Substitutions in a minibinder against Petrotoga SecB

A protein surface that joins an exposed strand to a patch of aliphatic side chains poses two chemical problems at once. A binder must find partners for the polar groups it buries while fitting closely enough to keep water off the nonpolar ones. Such a site on the preprotein translocase subunit SecB from Petrotoga was the target of an 83-residue minibinder. All structures and effects on binding were computed from a model of the interface, and none was measured.

Target sequence: MKMSNIQMRYDIIKKLNYELKDESLNNKKLTPNIDISVTQNFQPKEKEYFGTLGLKIKFHLKESKKIVLKLELETEAGFYGNPKIKENEFKELVIKSGIMSLLQISRAKIISISANFGFVPPIYLPMLNINELVEKELEKAKITNQ

Starting binder sequence: MYVSVRLTLDEAEVDENGRIRVRGAEVSPEMDSPDRVALLMLDALIDIMLEMVDGYRERGLLSEEAYREARRQLERIRRRYLG

Modelled complex:
Amino acid sequence: MKMSNIQMRYDIIKKLNYELKDESLNNKKLTPNIDISVTQNFQPKEKEYFGTLGLKIKFHLKESKKIVLKLELETEAGFYGNPKIKENEFKELVIKSGIMSLLQISRAKIISISANFGFVPPIYLPMLNINELVEKELEKAKITNQ
Amino acid sequence: MYVSVRLTLDEAEVDENGRIRVRGAEVSPEMDSPDRVALLMLDALIDIMLEMVDGYRERGLLSEEAYREARRQLERIRRRYLG
Repeated sequence: MKMSNIQMRYDIIKKLNYELKDESLNNKKLTPNIDISVTQNFQPKEKEYFGTLGLKIKFHLKESKKIVLKLELETEAGFYGNPKIKENEFKELVIKSGIMSLLQISRAKIISISANFGFVPPIYLPMLNINELVEKELEKAKITNQ
Repeated sequence: MYVSVRLTLDEAEVDENGRIRVRGAEVSPEMDSPDRVALLMLDALIDIMLEMVDGYRERGLLSEEAYREARRQLERIRRRYLG
């Protein structure tokens, strides 16, 4: 096992935007839109590897061309790496392992945030259901990634 | 060094056939062309999007035709950039 070759030191919310423009979304023909962006920045350190990942998730629900629900979350995680591995190996581990970890954390934050918006549960079901399915898939993948 | 990768999944207004469109990937590395790191990020993002599309289908939010098209488009993007 190659545990401890990278470690997430922190994760933060850099931006959170939630906007509900209509009191009720029931009985409306809604179209979801999902946009995911990932950024990576490596900084030289003298005695260890360090890099960050940024994850930006935009979830919109539209009625025709009008956005009626907007949830946007931008998170960042910092990773430290074992100096005994190669630099490219560290970058690959951050990408392959770190993105999934940051995604899991970000989904947990979305679940927690949407629980506070219980007045519109039908709209949060697609986000919560997606998170549950992805969490199930990540649990299944733990055997293959470790 | 700075690398940025963006992947958009867009569901247009559903027509009578239940069709959904998937937008292509945008790779915007700091360098002139995608490097190995940027391509790994794109690959991981496509995996994430495939899991989301699978979840939509399993919850009954996509027709079988829309599901197949979304997966086809995501796999086409992967093939275009990763070989």

In the starting model, the binder's first strand supplied polar contacts, R6 forming a salt bridge with target D35 and D10 a hydrogen bond to target N33. Its first helix covered a largely nonpolar surface that included target I34, I36, V38, I95, M100 and L103. A script chose the substitutions, and each step was made on and compared with the template, meaning the best design up to that point.

In step 1, L9E was predicted to diminish binding. The leucine, in the binder's first strand, had only grazed target N33 and I34, and the glutamate variant could not be placed reliably. A charge may have been poorly tolerated there, although such light contacts offered little explanation.

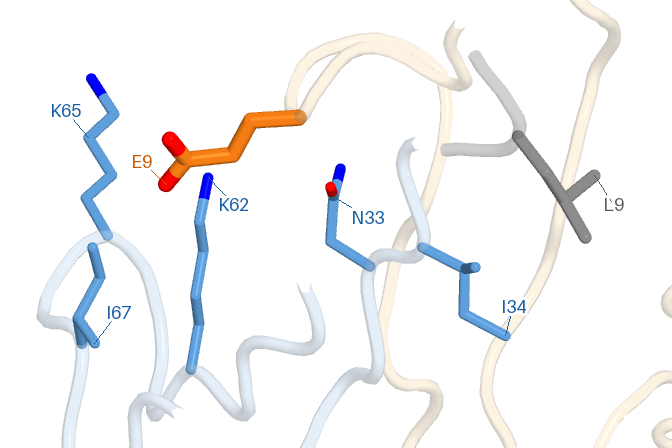
L9E near target N33, I34 and K62, with the variant laid onto the earlier pose, the old side chain in gray, the new one in orange and target residues in blue. The close-ups each come from a single predicted structure, whose polar contacts are dashed; the discussion ignores those that don't recur across predictions.

In step 2, E11F gave a far better predicted binder, which became the template. The glutamate in this binder loop had scarcely reached target T31, whereas the phenylalanine lay against T31 and P32. The binder also shifted: its S4 gained a hydrogen bond to target T39, its D10 formed a salt bridge with target K62, and its I48 left target M100. The gain may have reflected this repositioning as well as the ring's own contacts.

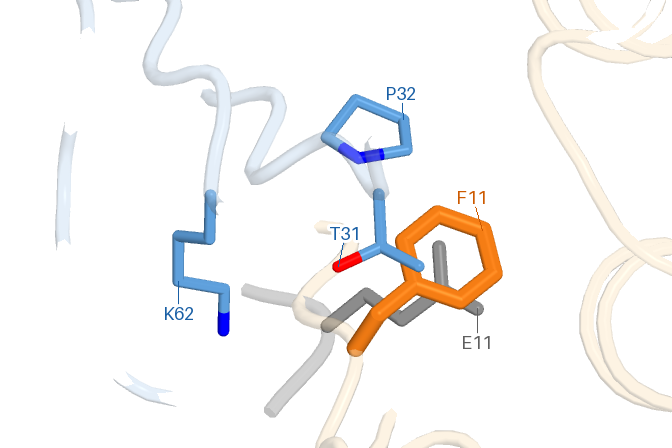
E11F with target T31, P32 and K62.

I48R, in step 3, was expected to reduce affinity sharply. In the template, this isoleucine of the binder's first helix rested on target I36 and L128, but no dependable pose emerged with arginine. Forcing a long, charged side chain among aliphatic ones was the likely cost.

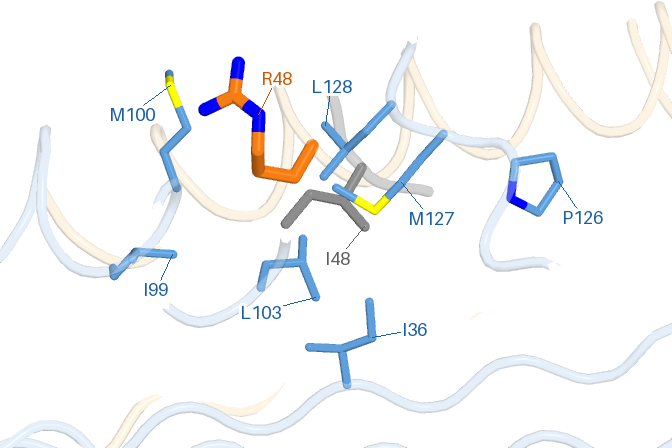
I48R with target I36, I99, M100, L103 and L128.

Step 4, E13S/L45K, was predicted to destabilize the complex greatly. Binder E13, in the second strand, had contacted target S64, and binder L45, in the first helix, had covered target I36 and V38. The variant's placement was uncertain. Lysine facing two nonpolar residues was a plausible cause, but neither substitution was tested alone.

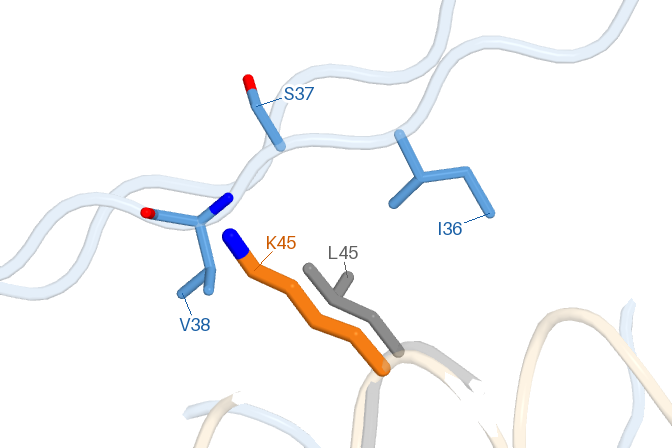
L45K with target I36, S37 and V38, the variant laid onto the earlier pose.

With L39T in step 5, the design was predicted to bind worse. Neither side chain at this position in the binder's first helix kept a target contact, so the interface did not explain the result. Threonine favors helices less than leucine does and may have weakened the binder's own fold.

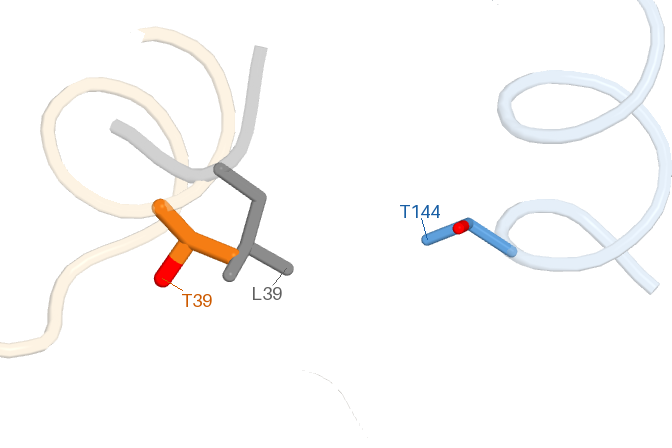
L39T with target T144.

Step 6 introduced R6K and yielded a poorer predicted binder. Both side chains lay across target D35 and S37 from the binder's first strand, but only arginine formed the salt bridge with D35. Binder R36 also came close to the like charge of target K96. The reach and geometry of the guanidinium group apparently mattered beyond its positive charge.

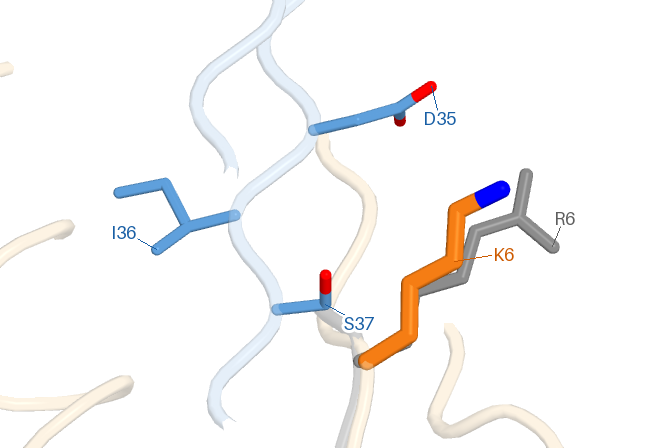
R6K with target D35, I36 and S37.

In step 7, R36I/M41L was predicted to bind far worse. Both positions lay in the binder's first helix. Isoleucine gave up the salt bridge to target E92, while leucine retained the methionine's contacts with target V38 and I95 but lost T39. New packing by binder M52 and Y56 evidently did not compensate, and the share of each substitution remained unresolved.

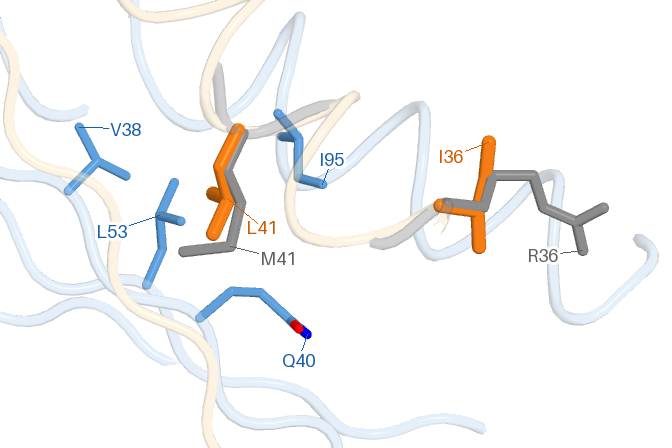
R36I/M41L with target V38, Q40, L53 and I95, the old binder laid onto the new pose.

V37P, in step 8, was predicted to boost binding and joined F11 in the template. The valine, in the binder's first helix, had leaned on target K91 and I95, whereas proline only brushed Q40 and I95. Farther along the helix, binder I48 regained target M100, and binder E51 moved from target P126 to L133. Since local contact decreased, the rigid proline may have helped by adjusting how the helix sat.

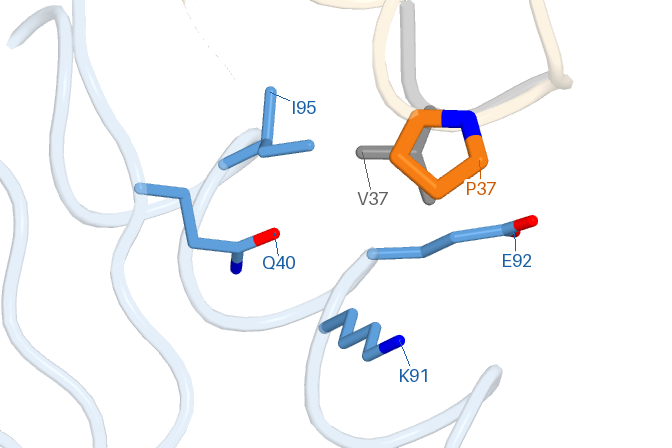
V37P with target Q40, K91, E92 and I95.

Step 9, M49Y/L61E, was expected to reduce affinity. In the binder's first helix, M49 had packed against target I34 and I36; tyrosine kept the I36 contact and formed hydrogen bonds to the backbone of both. In a binder loop, glutamate lost the faint contact that L61 had made with target I123. The paired result could not show whether both substitutions were costly or one masked a benefit from the other.

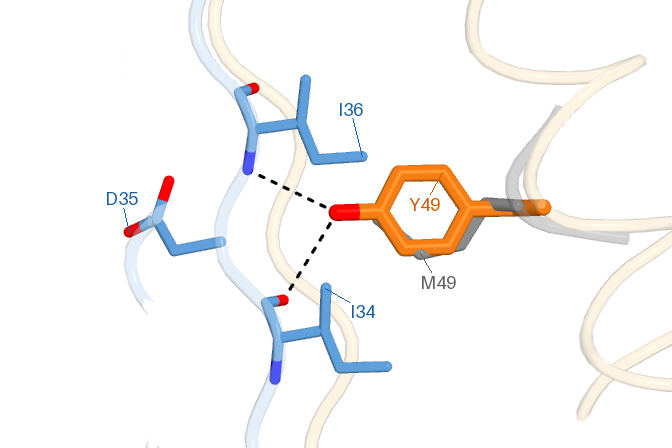
M49Y with target I34, D35 and I36.

In step 10, S4V was predicted to destabilize the complex. Serine and valine both met target T39 from the binder's first strand, leaving no change in contacts to account for the result. A small hydroxyl side chain may simply have suited the neighboring threonine better.

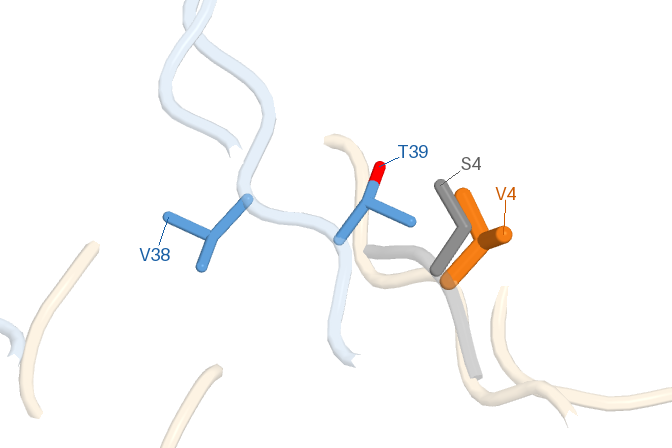
S4V with target V38 and T39.

S4K, at the same position in step 11, made a poorer predicted binder. Lysine also preserved the contact with target T39. With a branched nonpolar residue and a long charged one both disfavored, the position appeared to prefer the small size or the hydroxyl of serine.

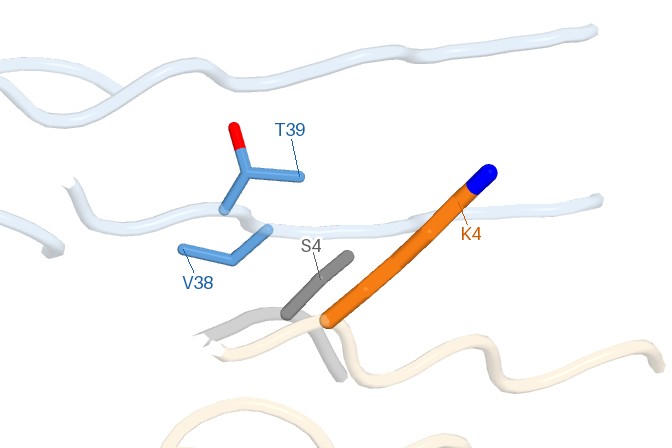
S4K with target V38 and T39.

Step 12, R59S, was predicted to diminish binding. From the end of the binder's first helix, arginine had stretched across target I123 and L128 and donated a hydrogen bond to the backbone of target L125. Serine sustained none of these contacts, presumably because it was too short.

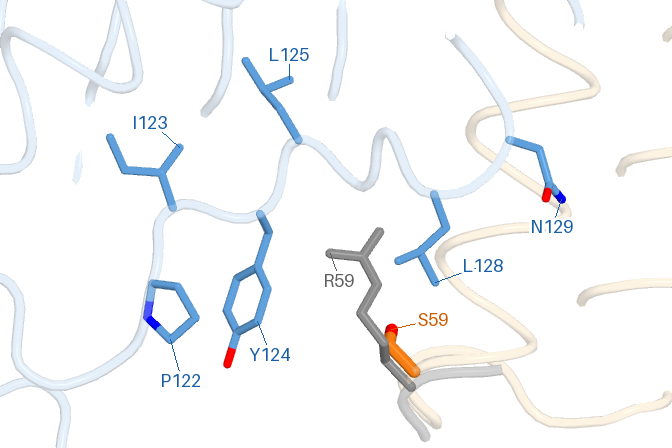
R59S with target I123, Y124, L125 and L128.

With F11K in step 13, the design was predicted to bind far worse. The phenylalanine had rested on target P32, with backbone hydrogen bonds linking it to target T31 and P32, whereas lysine held no lasting contact. The binder's first strand also slipped. Its M1 paired with target Q40 in place of F42, and its V3 and V5 lost their backbone bonds to target Q40 and V38. The loop thus seemed to influence how the strands aligned.

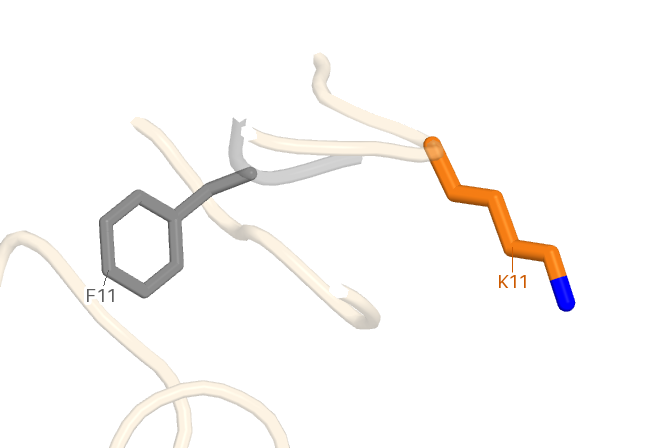
F11K, with the old binder laid onto the new pose and no target residue close enough to be drawn.

In step 14, L61S was expected to reduce affinity severely. Serine lost only the marginal contact between this binder loop and target I123, too little to explain so large an effect. The leucine may have supported the binder's own packing, which would also fit the decline seen when L61E accompanied M49Y.

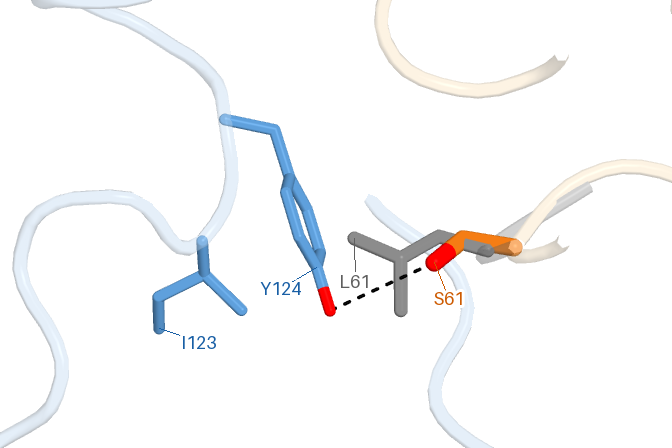
L61S with target I123 and Y124.

L7F, in step 15, produced a far poorer predicted binder. The pose shifted, and the binder's first strand lost the backbone hydrogen bonds from position 7 to target I36 and from L9 to target I34. Binder M49 also left target I34. Because phenylalanine offers the same backbone groups as leucine, its bulkier ring probably disturbed the pairing indirectly.

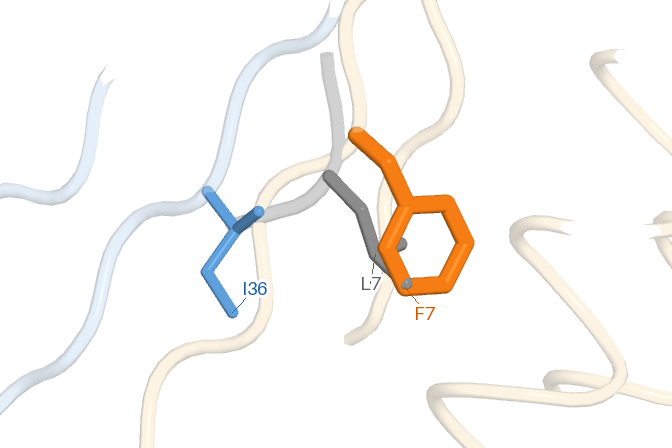
L7F with target I36.

Step 16, F11N/M49Y, was predicted to stabilize the complex, and both substitutions entered the template alongside P37. Asparagine surrendered the phenylalanine's contacts with target T31 and P32 and only skimmed L30. Tyrosine kept the methionine's packing against target I34 and I36 and added hydrogen bonds to their backbone, a good chemical match for a strand with nonpolar side chains and available peptide groups.

The strand pairing also moved by two residues, binder M1 now bonding to target Q40 and binder V3 to target V38, while binder S4 gained a hydrogen bond to target D35. This alignment may have made the ring at binder position 11 dispensable. Neither substitution was isolated, however, and tyrosine had made the same hydrogen bonds in step 9, so the gain could be assigned only to the pair.

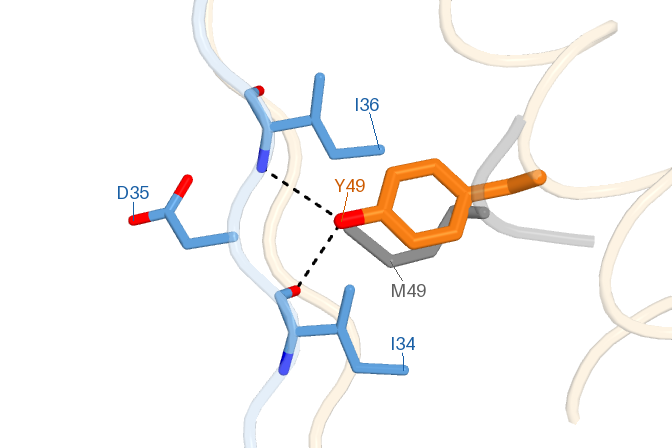
M49Y with target I34, D35 and I36.

In step 17, V14R was predicted to bind worse. The valine, in the binder's second strand, had lightly touched the target loop from L25 to K28, as well as target L30 and Y124. Arginine found no regular partner, and in the shifted pose binder A12 lost its backbone bond to target L30 and its packing against P32. The larger, charged side chain may have dislodged this segment.

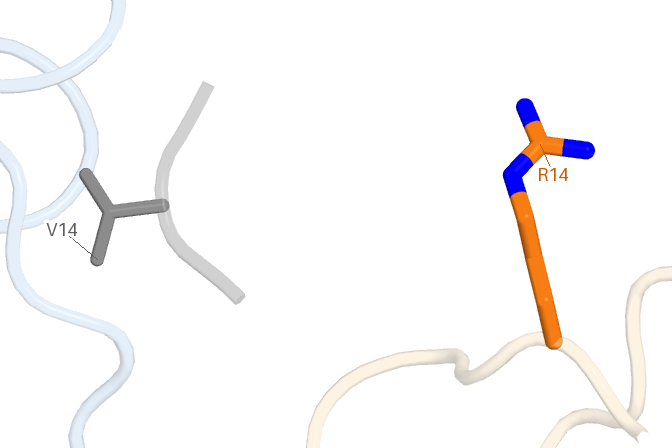
V14R, with the old binder laid onto the new pose and no target residue near enough to appear.

L7I/Y56W, in step 18, was predicted to diminish binding. The backbone at binder position 7 paired with target I36 instead of I34, suggesting a return toward the earlier strand alignment. In the binder's first helix, tryptophan lay on target I34, whereas tyrosine had covered target P126. Either change in shape could have been responsible.

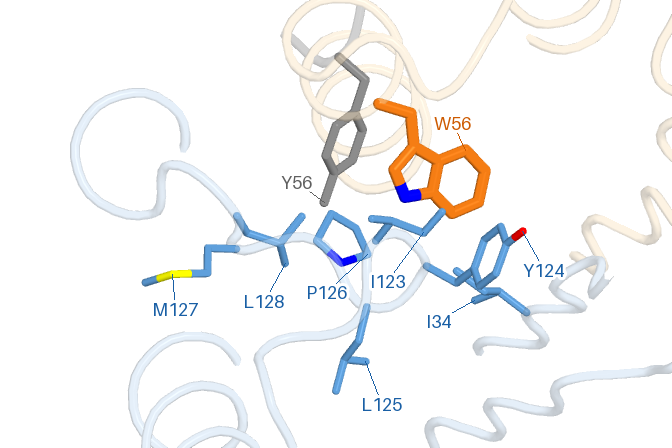
Y56W with target I34, I123, P126 and L128.

Step 19, R59Y, was expected to reduce affinity greatly. In this template the binder's arginine no longer held a persistent target contact, and tyrosine made none either. The pose nevertheless moved, separating binder M1 from its backbone partner, target Q40, and costing binder S4 its packing against target S37. Local contacts did not explain the movement.

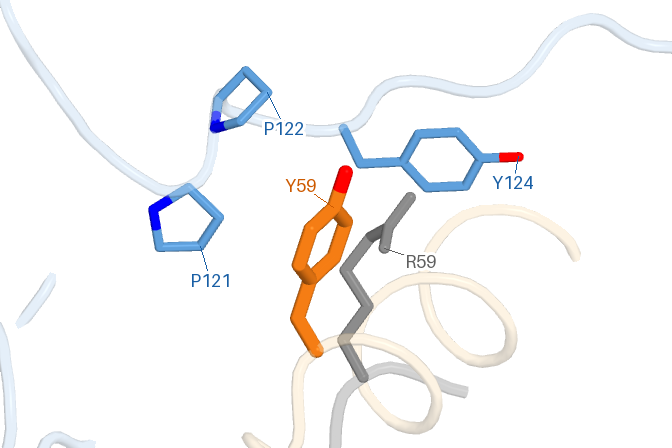
R59Y with target P121, P122 and Y124, the old binder laid onto the new pose.

The best design overall was the template from step 16, which carried E11N/V37P/M49Y relative to the start. It was predicted to bind far better than the starting design, and its interface was modelled with confidence.

Final binder sequence: MYVSVRLTLDNAEVDENGRIRVRGAEVSPEMDSPDRPALLMLDALIDIYLEMVDGYRERGLLSEEAYREARRQLERIRRRYLG

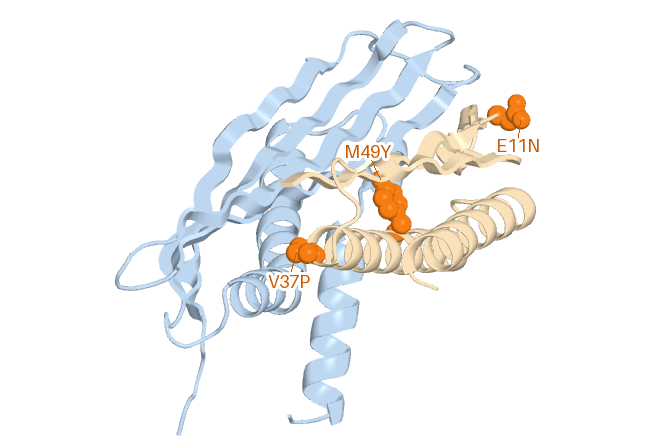
The whole final complex, with the target in pale blue, the binder in pale orange and the side chains of E11N/V37P/M49Y as orange spheres.

Taken together, the predictions favored a binder that paired with the target strand from L30 to Q40, through the backbone of binder M1, V3, V5, L7, L9 and A12. Polar side chains reinforced this pairing, with a small serine at binder position 4 bonding to target D35 and S37, and arginine, in preference to lysine, at position 6 bridging to D35. On the binder helix, the favored design placed nonpolar M41, A44, L45, I48 and M52 over target I34, I36, V38, I95, I99, M100 and L103, flanked by binder R36 at target E92 and binder Y56 at target P126. Proline was preferred to valine at binder position 37. Tyrosine at 49, which both covered the target strand and bonded to its backbone, was favored in combination with asparagine at 11.

The predictions disfavored new charges at binder positions 9, 14 and 48, lysine or glutamate relative to phenylalanine at 11, and probably lysine at 45. They also weighed against larger residues at 4 and an aromatic ring at 7. Binder L39, R59 and L61 fared better than every replacement tried despite making no steady target contact in the final model, so a lack of contact did not mark a position as free to change.